Biochemist: The target is 2-isopropylmalate synthase from Schaalia cardiffensis: MGSIAELLGYSLTSEEPEDTHTRAQEDSDRIRETAMAAVLDETPLEPEAARANLRLVEDLDLDDLVLYAIIARIEHELHIQIPDASIGEWTTMEDLLTGVEAATR

The starting binder is a nanobody, numbered sequentially along its chain: EVQLLESGGGEVQPGGSLRLSCAASGFTFSIYSMSWYRQAPGKQREWVSVIFGSGTTRYAESVKGRFTISRDNAKNTLYLQMSSLRAEDTAVYYCAKEDYFSRSPDNYWGQGTLVTVKP

Predicted structure:
């Protein structure tokens, strides 16, 4: 059994890095990549400086016009509607990403 | 299980061109942003370019107009077309799967391919 598992690449030990995170993780990652791409397209943010803890106003210098352009793009790409009350509570990129994910439910 | 394998490096004259490839496996390639980085001897690793799952691209200022990043999602392959090469482009080039905002915290790197620009 163990030697066959090594031949088959760990599939018998439950350590196999396989479907344990594929579908749900990929859905989350697709949503978050869409949101991140919208931010990068509407701002001068360098990709290597993109961090989840960046502050939307203080670090990204987002005003309402740019913020709502980003949101409109995300809503279009994901076919969702994000509540204004949710948007008003966001202060960081992680807040934005989490809020976008929540709106897809 | 994520594997990234760079190829296409070599020695080239100034003004020359090279095309780097990165074969990817172990993940759904089309979803994720993919990047090229480089590291010259004695220097810190430097971001070169990114292509997002959407197809949008960004470039470091030092390579704009000379390098083109692309991807072939059917072949799970990332490319970097380099032209008008200069001595300062000499470096080991790395392919990377970006995890900026994914719930998976790990970035994954290839082993690198050496590009040498010699007069």
């Amino acid at each position: 059994m163990g030697s066959i598992a090594e031949l088959l690449g760990y599939s018998l030990t439950s350590e196999e890095p396989e479907d344990t995170h594929t579908r749900a993780q990929e859905d989350s990652d697709r949503i978050r990549e869409t949101a991140m791409a919208a931010v990068l397209d509407e701002t001068p943010l360098e990709p290597e400086a993109a961090r989840a803890n960046l502050r939307l106003v203080e670090d990204l210098d987002l005003d309402d016009l740019v913020l709502y352009a980003i949101i409109a793009r995300i809503e279009h790409e994901l076919h969702i509607q994000i509540p204004d009350a949710s948007i008003g509570e966001w202060t960081t990129m992680e807040d934005l990403l989490t809020g976008v994910e929540a709106a897809t439910r | 299980e994520v594997q990234l394998l760079e190829s296409g490096g070599g020695e080239v004259q100034p003004g020359g061109s090279l095309r780097l490839s990165c074969a990817a496996s172990g993940f759904t390639f089309s979803i994720y942003s993919m990047s090229w980085y480089r590291q010259a001897p004695g220097k810190q690793r430097e971001w070169v370019s990114v292509i997002f799952g959407s197809g949008t691209t960004r470039y470091a200022e030092s390579v704009k107009g000379r390098f083109t990043i692309s991807r072939d999602n059917a072949k799970n392959t990332l490319y970097l077309q380099m032209s008008s090469l200069r001595a300062e482009d000499t470096a080991v080039y790395y392919c990377a799967k970006e995890d900026y905002f994914s719930r998976s915290p790990d970035n994954y790197w290839g082993q690198g391919t050496l590009v040498t620009v010699k007069p």

Structural biologist: All structures and outcomes here are computed predictions, with no measured affinities behind them.

Biochemist: The first mutant combines p.Arg58Leu in CDR2 with p.Phe101Met in CDR3. Arg58 hydrogen-bonds to the target backbone at Leu40 and Leu45 and rests against Leu40 and Pro47. Phe101 touches target Leu97, and its backbone bonds to Arg32. What happens?

Structural biologist: The pair is predicted to be tolerated, without gain, so the start remains the working design. Those hydrogen bonds disappear, but Leu58 still touches target Leu40, Met101 meets Arg32, Met36 and Leu97, and binder Trp47 reaches target Glu46. The new packing may offset the losses.

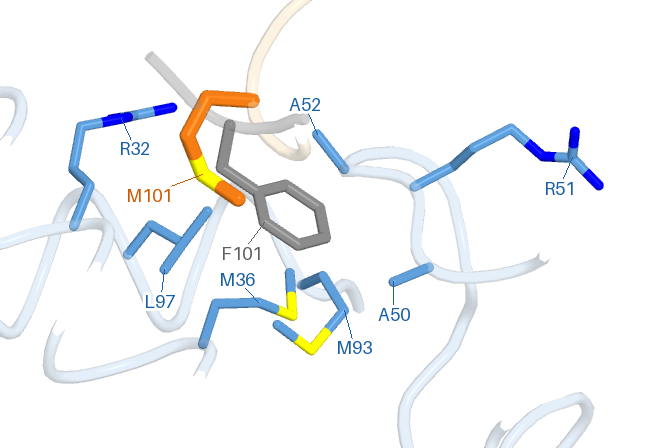
The p.Phe101Met substitution, old side chain gray and new orange, with target residues including Arg32, Met36 and Leu97 in blue. Only one of the repeated predictions is pictured each time, with dashes for its possible hydrogen bonds; the text goes by what most predictions agree on, which may be fewer bonds.

Biochemist: What about p.Phe101Ser with p.Tyr32Phe in CDR1, where Tyr32 touches and hydrogen-bonds to target Asp29?

Structural biologist: The predicted effect is neutral, and neither is kept. Phe32 contacts target Asp29 and Glu33, and Ser101 touches Arg32. Binder Ser33 loses its bond to target Glu33, whose charge now lies near binder Asp99. A new contact between binder Tyr100 and target Leu40 may compensate.

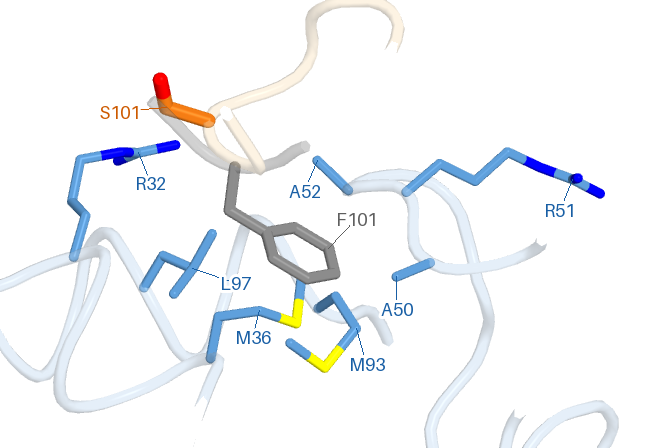
Position 101 with p.Phe101Ser, near target Arg32, Met36 and Leu97.

Biochemist: In CDR1, Ile31 lies against target Glu26, Asp29 and Arg30, while Ser33 hydrogen-bonds to Glu33. How do p.Ile31Asn and p.Ser33Ile fare?

Structural biologist: They are predicted to weaken binding greatly and are dropped. No reliable binding arrangement emerges. Possibly this target helix needs both the nonpolar surface of Ile31 and the small hydroxyl-bearing side chain at binder position 33.

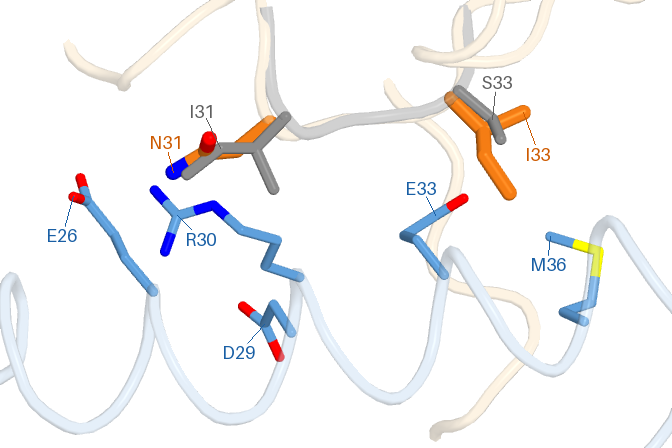
The p.Ile31Asn and p.Ser33Ile mutant overlaid on the earlier pose, beside target Glu26, Asp29, Arg30 and Glu33.

Biochemist: And p.Ser102Lys with p.Arg103His? Neither original CDR3 residue has a consistent target contact.

Structural biologist: These are predicted to be harmless, but bring no advantage and are left out. Lys102 only grazes target Arg51, and His103 finds no lasting partner, which probably explains the similar result.

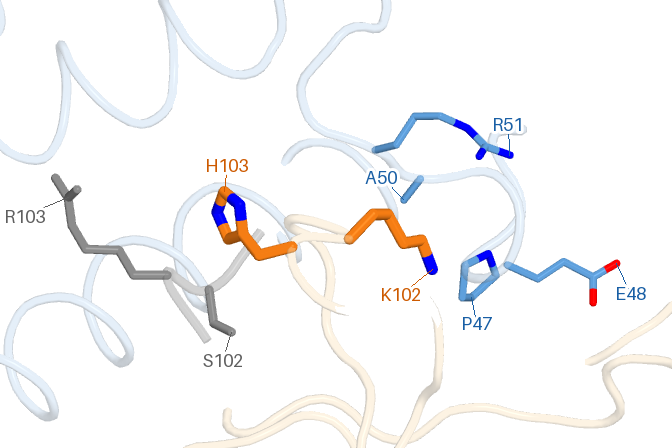
The p.Ser102Lys and p.Arg103His substitutions near target Glu48 and Arg51, with the old binder overlaid on the new pose.

Biochemist: Suppose p.Ile31Leu accompanies p.Arg58Gln, changing the residues that meet the target's Glu26 to Arg30 stretch and its Leu40 and Leu45 backbone.

Structural biologist: The predicted effect is negative, so the working design stands. The mutant cannot be placed with confidence. Since losing the Arg58 bonds is tolerated in the leucine mutant, I suspect side-chain shape at binder position 31, though neither substitution is isolated.

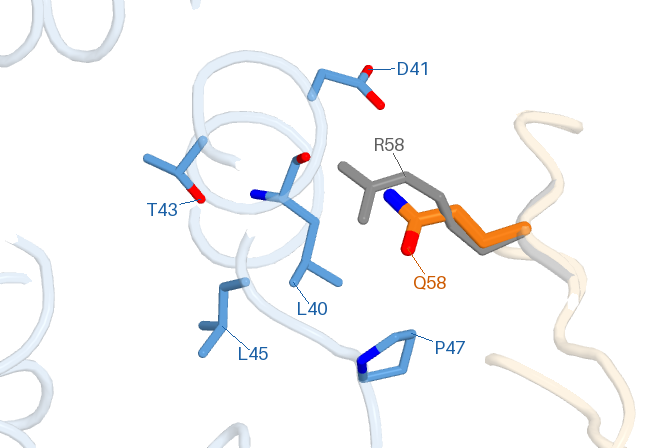
The p.Arg58Gln substitution superimposed on the earlier pose, near target Leu40, Thr43 and Leu45.

Biochemist: In CDR3, Tyr100 sits against target Met36 and Pro47, while Arg103 has no regular partner. What do p.Tyr100Trp and p.Arg103Asp do?

Structural biologist: Together they are predicted to strengthen binding, and both enter the working design. Trp100 covers target Met36, Leu40, Pro47 and Ala50, while Asp103 brushes Arg51 and Asn53. Broader nonpolar contact could help, as could exchanging a positive charge for a negative one near target Arg51.

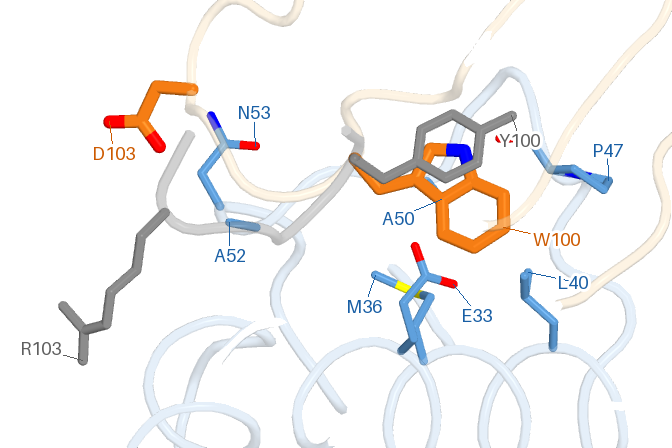
The p.Tyr100Trp and p.Arg103Asp substitutions with target Met36, Leu40, Pro47 and Asn53.

Biochemist: Next are p.Ser33Thr and p.Asp103Asn, at the residues that bond to target Glu33 and skim Arg51 and Asn53, respectively.

Structural biologist: This mutant is predicted to be tolerated, leaving the working design unchanged. Thr33 bonds to target Glu33 through both side chain and backbone, while Asn103 has no persistent contact. Retaining the hydroxyl probably preserves serine's role.

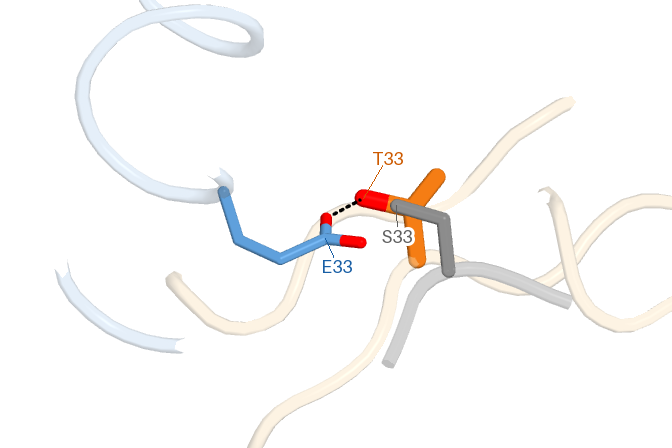
The p.Ser33Thr substitution beside target Glu33.

Biochemist: What of p.Ile31Gln and p.Ser33Arg, where the old residues contact the target helix from Glu26 to Glu33?

Structural biologist: They are predicted to be severely damaging, and neither stays. There is no trustworthy pose to interpret. Arginine might seem suited to target Glu33, but it may be too bulky here, and glutamine may fit less well than isoleucine.

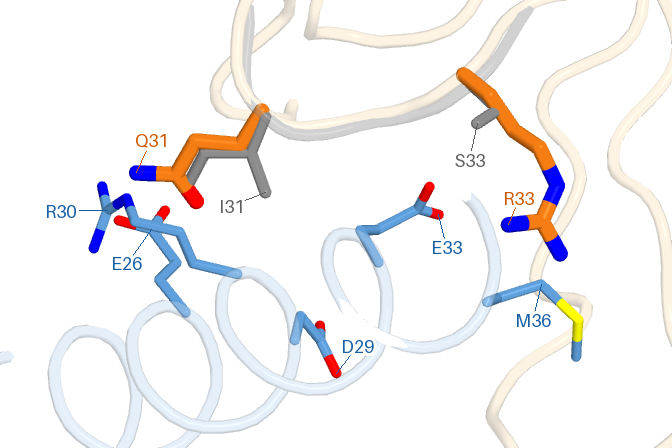
The p.Ile31Gln and p.Ser33Arg mutant laid over the earlier pose, with target Glu26, Arg30 and Glu33.

Biochemist: Thr56 in CDR2 just reaches target Asp41, and Phe101 now contacts target Arg32, Glu33 and Leu97. How about p.Thr56Gly with p.Phe101Leu?

Structural biologist: That combination is predicted to be helpful, and both carry forward. Gly56 makes no stable contact, and Leu101 meets target Asp29, Arg32 and Glu33. Binder Ser102 gains a backbone-to-backbone hydrogen bond with target Ala52, and binder Asp103 settles against Asn53. CDR3 may fit this target loop better, although either substitution could contribute.

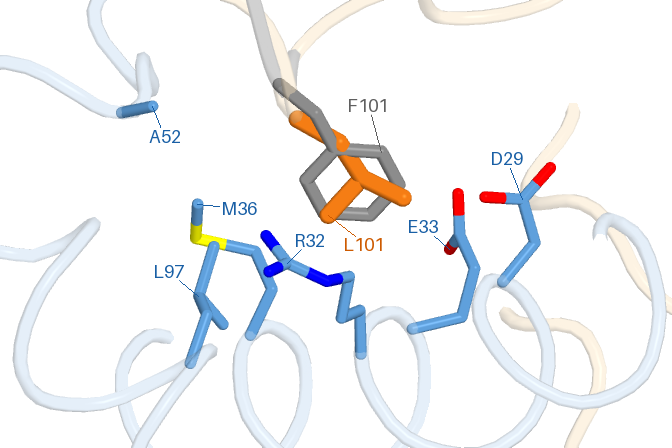
The p.Phe101Leu substitution among target Asp29, Arg32, Glu33 and Ala52.

Biochemist: Then p.Trp100Lys and p.Leu101Trp? Leu101 has those helix contacts, while Trp100 covers target Met36, Leu40, Pro47 and Ala50 and now bonds to Glu33.

Structural biologist: The predicted effect is strongly negative, so both are discarded. Lys100 touches target Met36 and Ala50 and bonds to the Pro47 backbone, while Trp101 meets Met36 and Leu97. The contacts with target Ala52 and Asn53 vanish. Lysine probably covers the nonpolar patch poorly, and the bulk at 101 may displace CDR3.

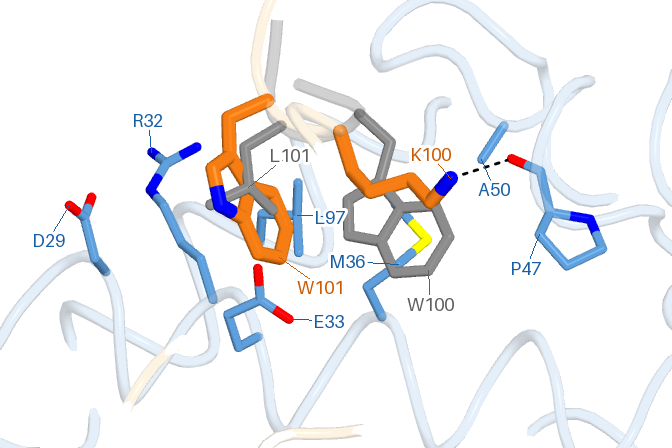
The p.Trp100Lys and p.Leu101Trp substitutions with target Met36, Pro47, Ala50 and Leu97.

Biochemist: Another mutant pairs p.Trp100Tyr, on that same patch, with p.Arg58Lys, where arginine bonds to the target backbone at Leu40 and Leu45.

Structural biologist: It is predicted to strengthen binding greatly and becomes the working design. Lys58 bonds to the backbone of target Thr43 as well as Leu40 and Leu45. Tyr100 keeps the patch covered without the Glu33 bond, and binder Leu101 gains target Met36. Lysine's compact charged tip may suit the carbonyls where the target helix gives way to a loop, but the gain belongs to the pair.

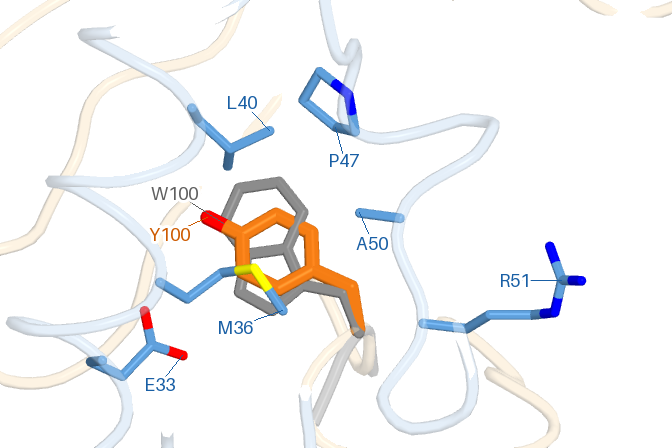
The p.Trp100Tyr substitution beside target Met36, Leu40, Pro47 and Ala50.

Biochemist: In CDR3, Glu98 lightly contacts target Glu33 and Pro47, and Asp99 has no settled partner. What follows from p.Glu98Met and p.Asp99Asn?

Structural biologist: They are predicted to be harmful and are set aside. Met98 rests on target Pro47, Asn99 remains unengaged, and binder Lys58 and Leu101 even gain interactions. The contacts do not explain the decline.

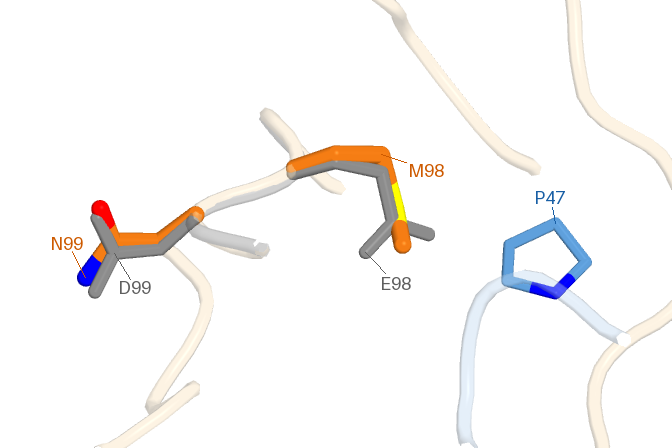
The p.Glu98Met and p.Asp99Asn substitutions with target Pro47.

Biochemist: How about p.Lys58Ser with p.Tyr100Lys? The old residues supply the backbone bonds around target Thr43 and the cover over Met36, Leu40, Pro47 and Ala50.

Structural biologist: This pair is predicted to weaken binding sharply and is rejected. Its placement is uncertain. Serine is probably too short for those bonds, and lysine lacks the ring's broad surface.

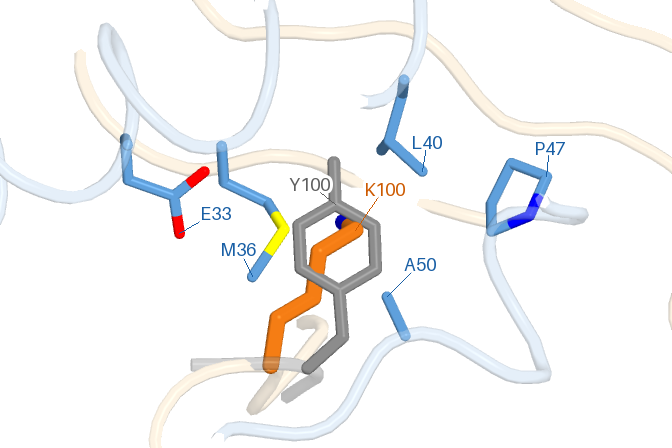
The p.Tyr100Lys substitution near target Met36, Leu40 and Pro47.

Biochemist: And p.Ile31Asp, at the contact with target Glu26, Asp29 and Arg30, together with p.Tyr100Arg on the nonpolar patch?

Structural biologist: They are predicted to be very harmful, so the working design holds. No dependable pose results. Aspartate may be repelled by the target's acidic residues, while arginine would bring charge onto a greasy surface.

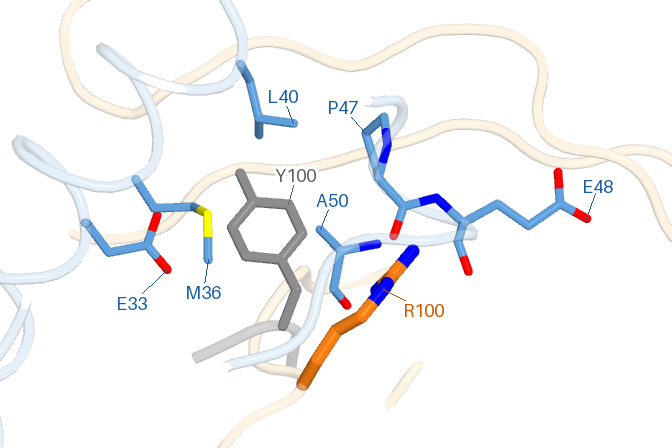
The p.Tyr100Arg substitution overlaid on the earlier pose, with target Met36, Leu40 and Pro47.

Biochemist: What if p.Ile31Asn, at that same helix contact, comes with p.Ser35Tyr? Ser35 in CDR1 only skims target Pro47.

Structural biologist: The predicted effect is heavily negative, and neither is retained. The binding geometry is unresolved. Lost isoleucine packing, crowding by tyrosine, or both could be responsible.

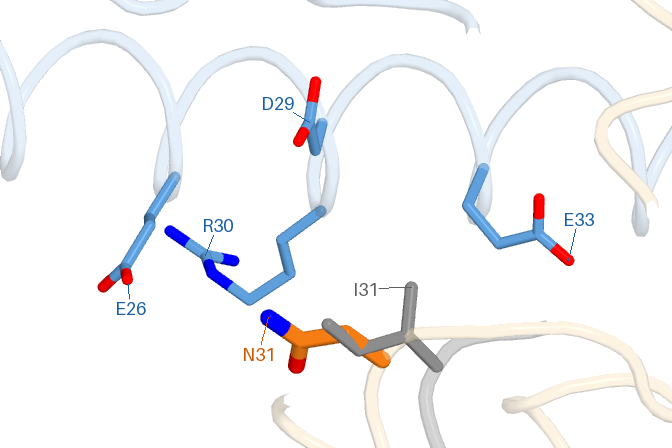
The p.Ile31Asn substitution beside target Glu26, Asp29 and Arg30.

Biochemist: Consider p.Tyr100Trp with p.Leu101Phe. Tyr100 occupies its patch, and Leu101 now touches target Arg32, Glu33, Met36 and Leu97.

Structural biologist: The mutant is predicted to be damaging and is passed over. Both positions keep their packing partners, and Trp100 adds a bond to the target's Pro47 backbone. However, binder Ser102 and Asp103 lose hold of target Ala52 and Asn53, suggesting that the larger side chains shift CDR3.

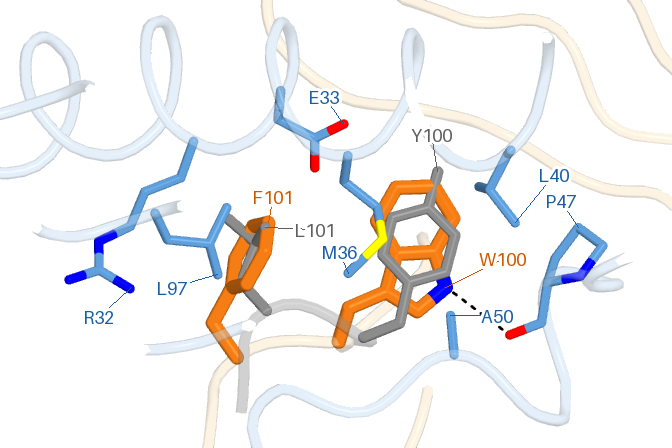
The p.Tyr100Trp and p.Leu101Phe substitutions among target Arg32, Met36, Pro47 and Leu97.

Biochemist: From those same contacts, what does p.Tyr100Phe do alongside p.Leu101Phe?

Structural biologist: That pairing is predicted to be highly damaging and is also dropped. Phe100 keeps the patch and adds target Glu33, while Phe101 trades Glu33 for Ala52. The bonds to target Ala52 and Asn53 disappear again. Only position 100 differs from the previous mutant, so a ring able to hydrogen-bond may be preferable there.

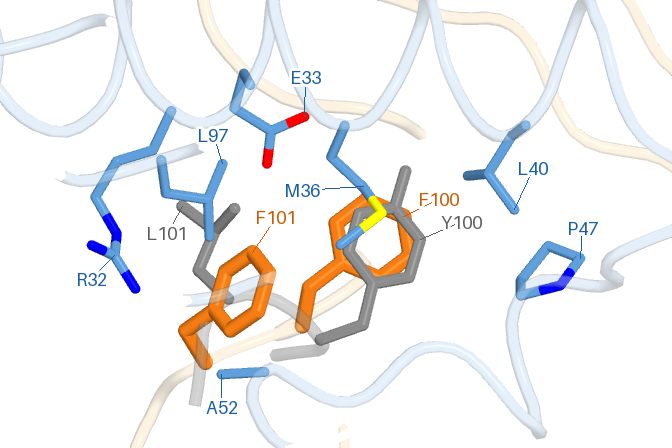
The p.Tyr100Phe and p.Leu101Phe substitutions with target Glu33, Met36, Pro47 and Ala52.

Biochemist: What about p.Ser35Thr and p.Thr57Ala? Ser35 grazes target Pro47, and Thr57 in CDR2 grazes target Asp41.

Structural biologist: They are predicted to weaken binding substantially, and neither is adopted. Neither new residue holds a target contact. Binder Tyr32 loses its packing against target Glu33, binder Trp47 its backbone bond to Glu48, and binder Tyr100 its contact with Pro47. One or both original residues may support the binding surface indirectly.

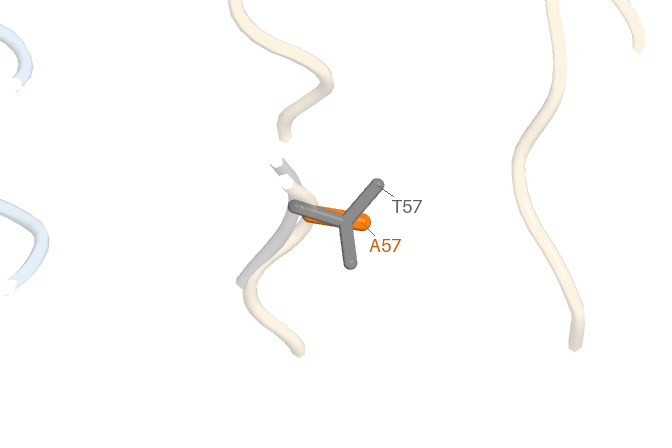
The p.Thr57Ala substitution, with no target residue near enough to draw.

Biochemist: Which design ranks highest overall?

Structural biologist: The one carrying p.Thr56Gly, p.Arg58Lys, p.Phe101Leu and p.Arg103Asp, with tyrosine back at 100. Its interface is confidently modelled, and the predicted effect relative to the start is strongly positive: EVQLLESGGGEVQPGGSLRLSCAASGFTFSIYSMSWYRQAPGKQREWVSVIFGSGGTKYAESVKGRFTISRDNAKNTLYLQMSSLRAEDTAVYYCAKEDYLSDSPDNYWGQGTLVTVKP

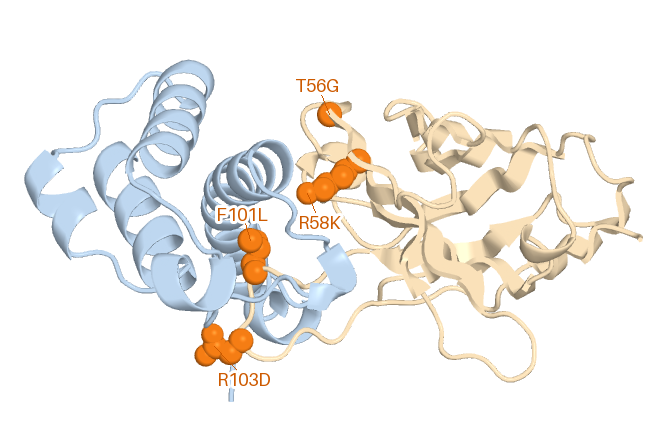
The final complex, with the target pale blue, the binder pale orange and side chains differing from the start as orange spheres.

Biochemist: So what does this target want from a binder?

Structural biologist: Along the target helix from Glu26 to Glu33, the predictions favor binder Ile31 for packing, hydrogen bonds from Thr28 and Tyr32, and serine or threonine at 33. The target's Met36, Leu40, Pro47 and Ala50 patch suits an aromatic residue with a polar group at binder position 100, with binder Trp47, Val50 and Phe52 packing nearby. The best combination pairs Tyr100 with Lys58, which bonds to the target backbone, and has Leu101, with Ser102 and Asp103 engaging target Ala52 and Asn53.

Because substitutions come in pairs, individual preferences remain inferences. Still, the predictions argue against replacing binder Ile31, adding bulk at 33 or 35, putting positive charge at 100, or exchanging Leu101 for a large ring. They also favor leaving binder Ser35, Thr57, Glu98 and Asp99 alone, however little these touch the target.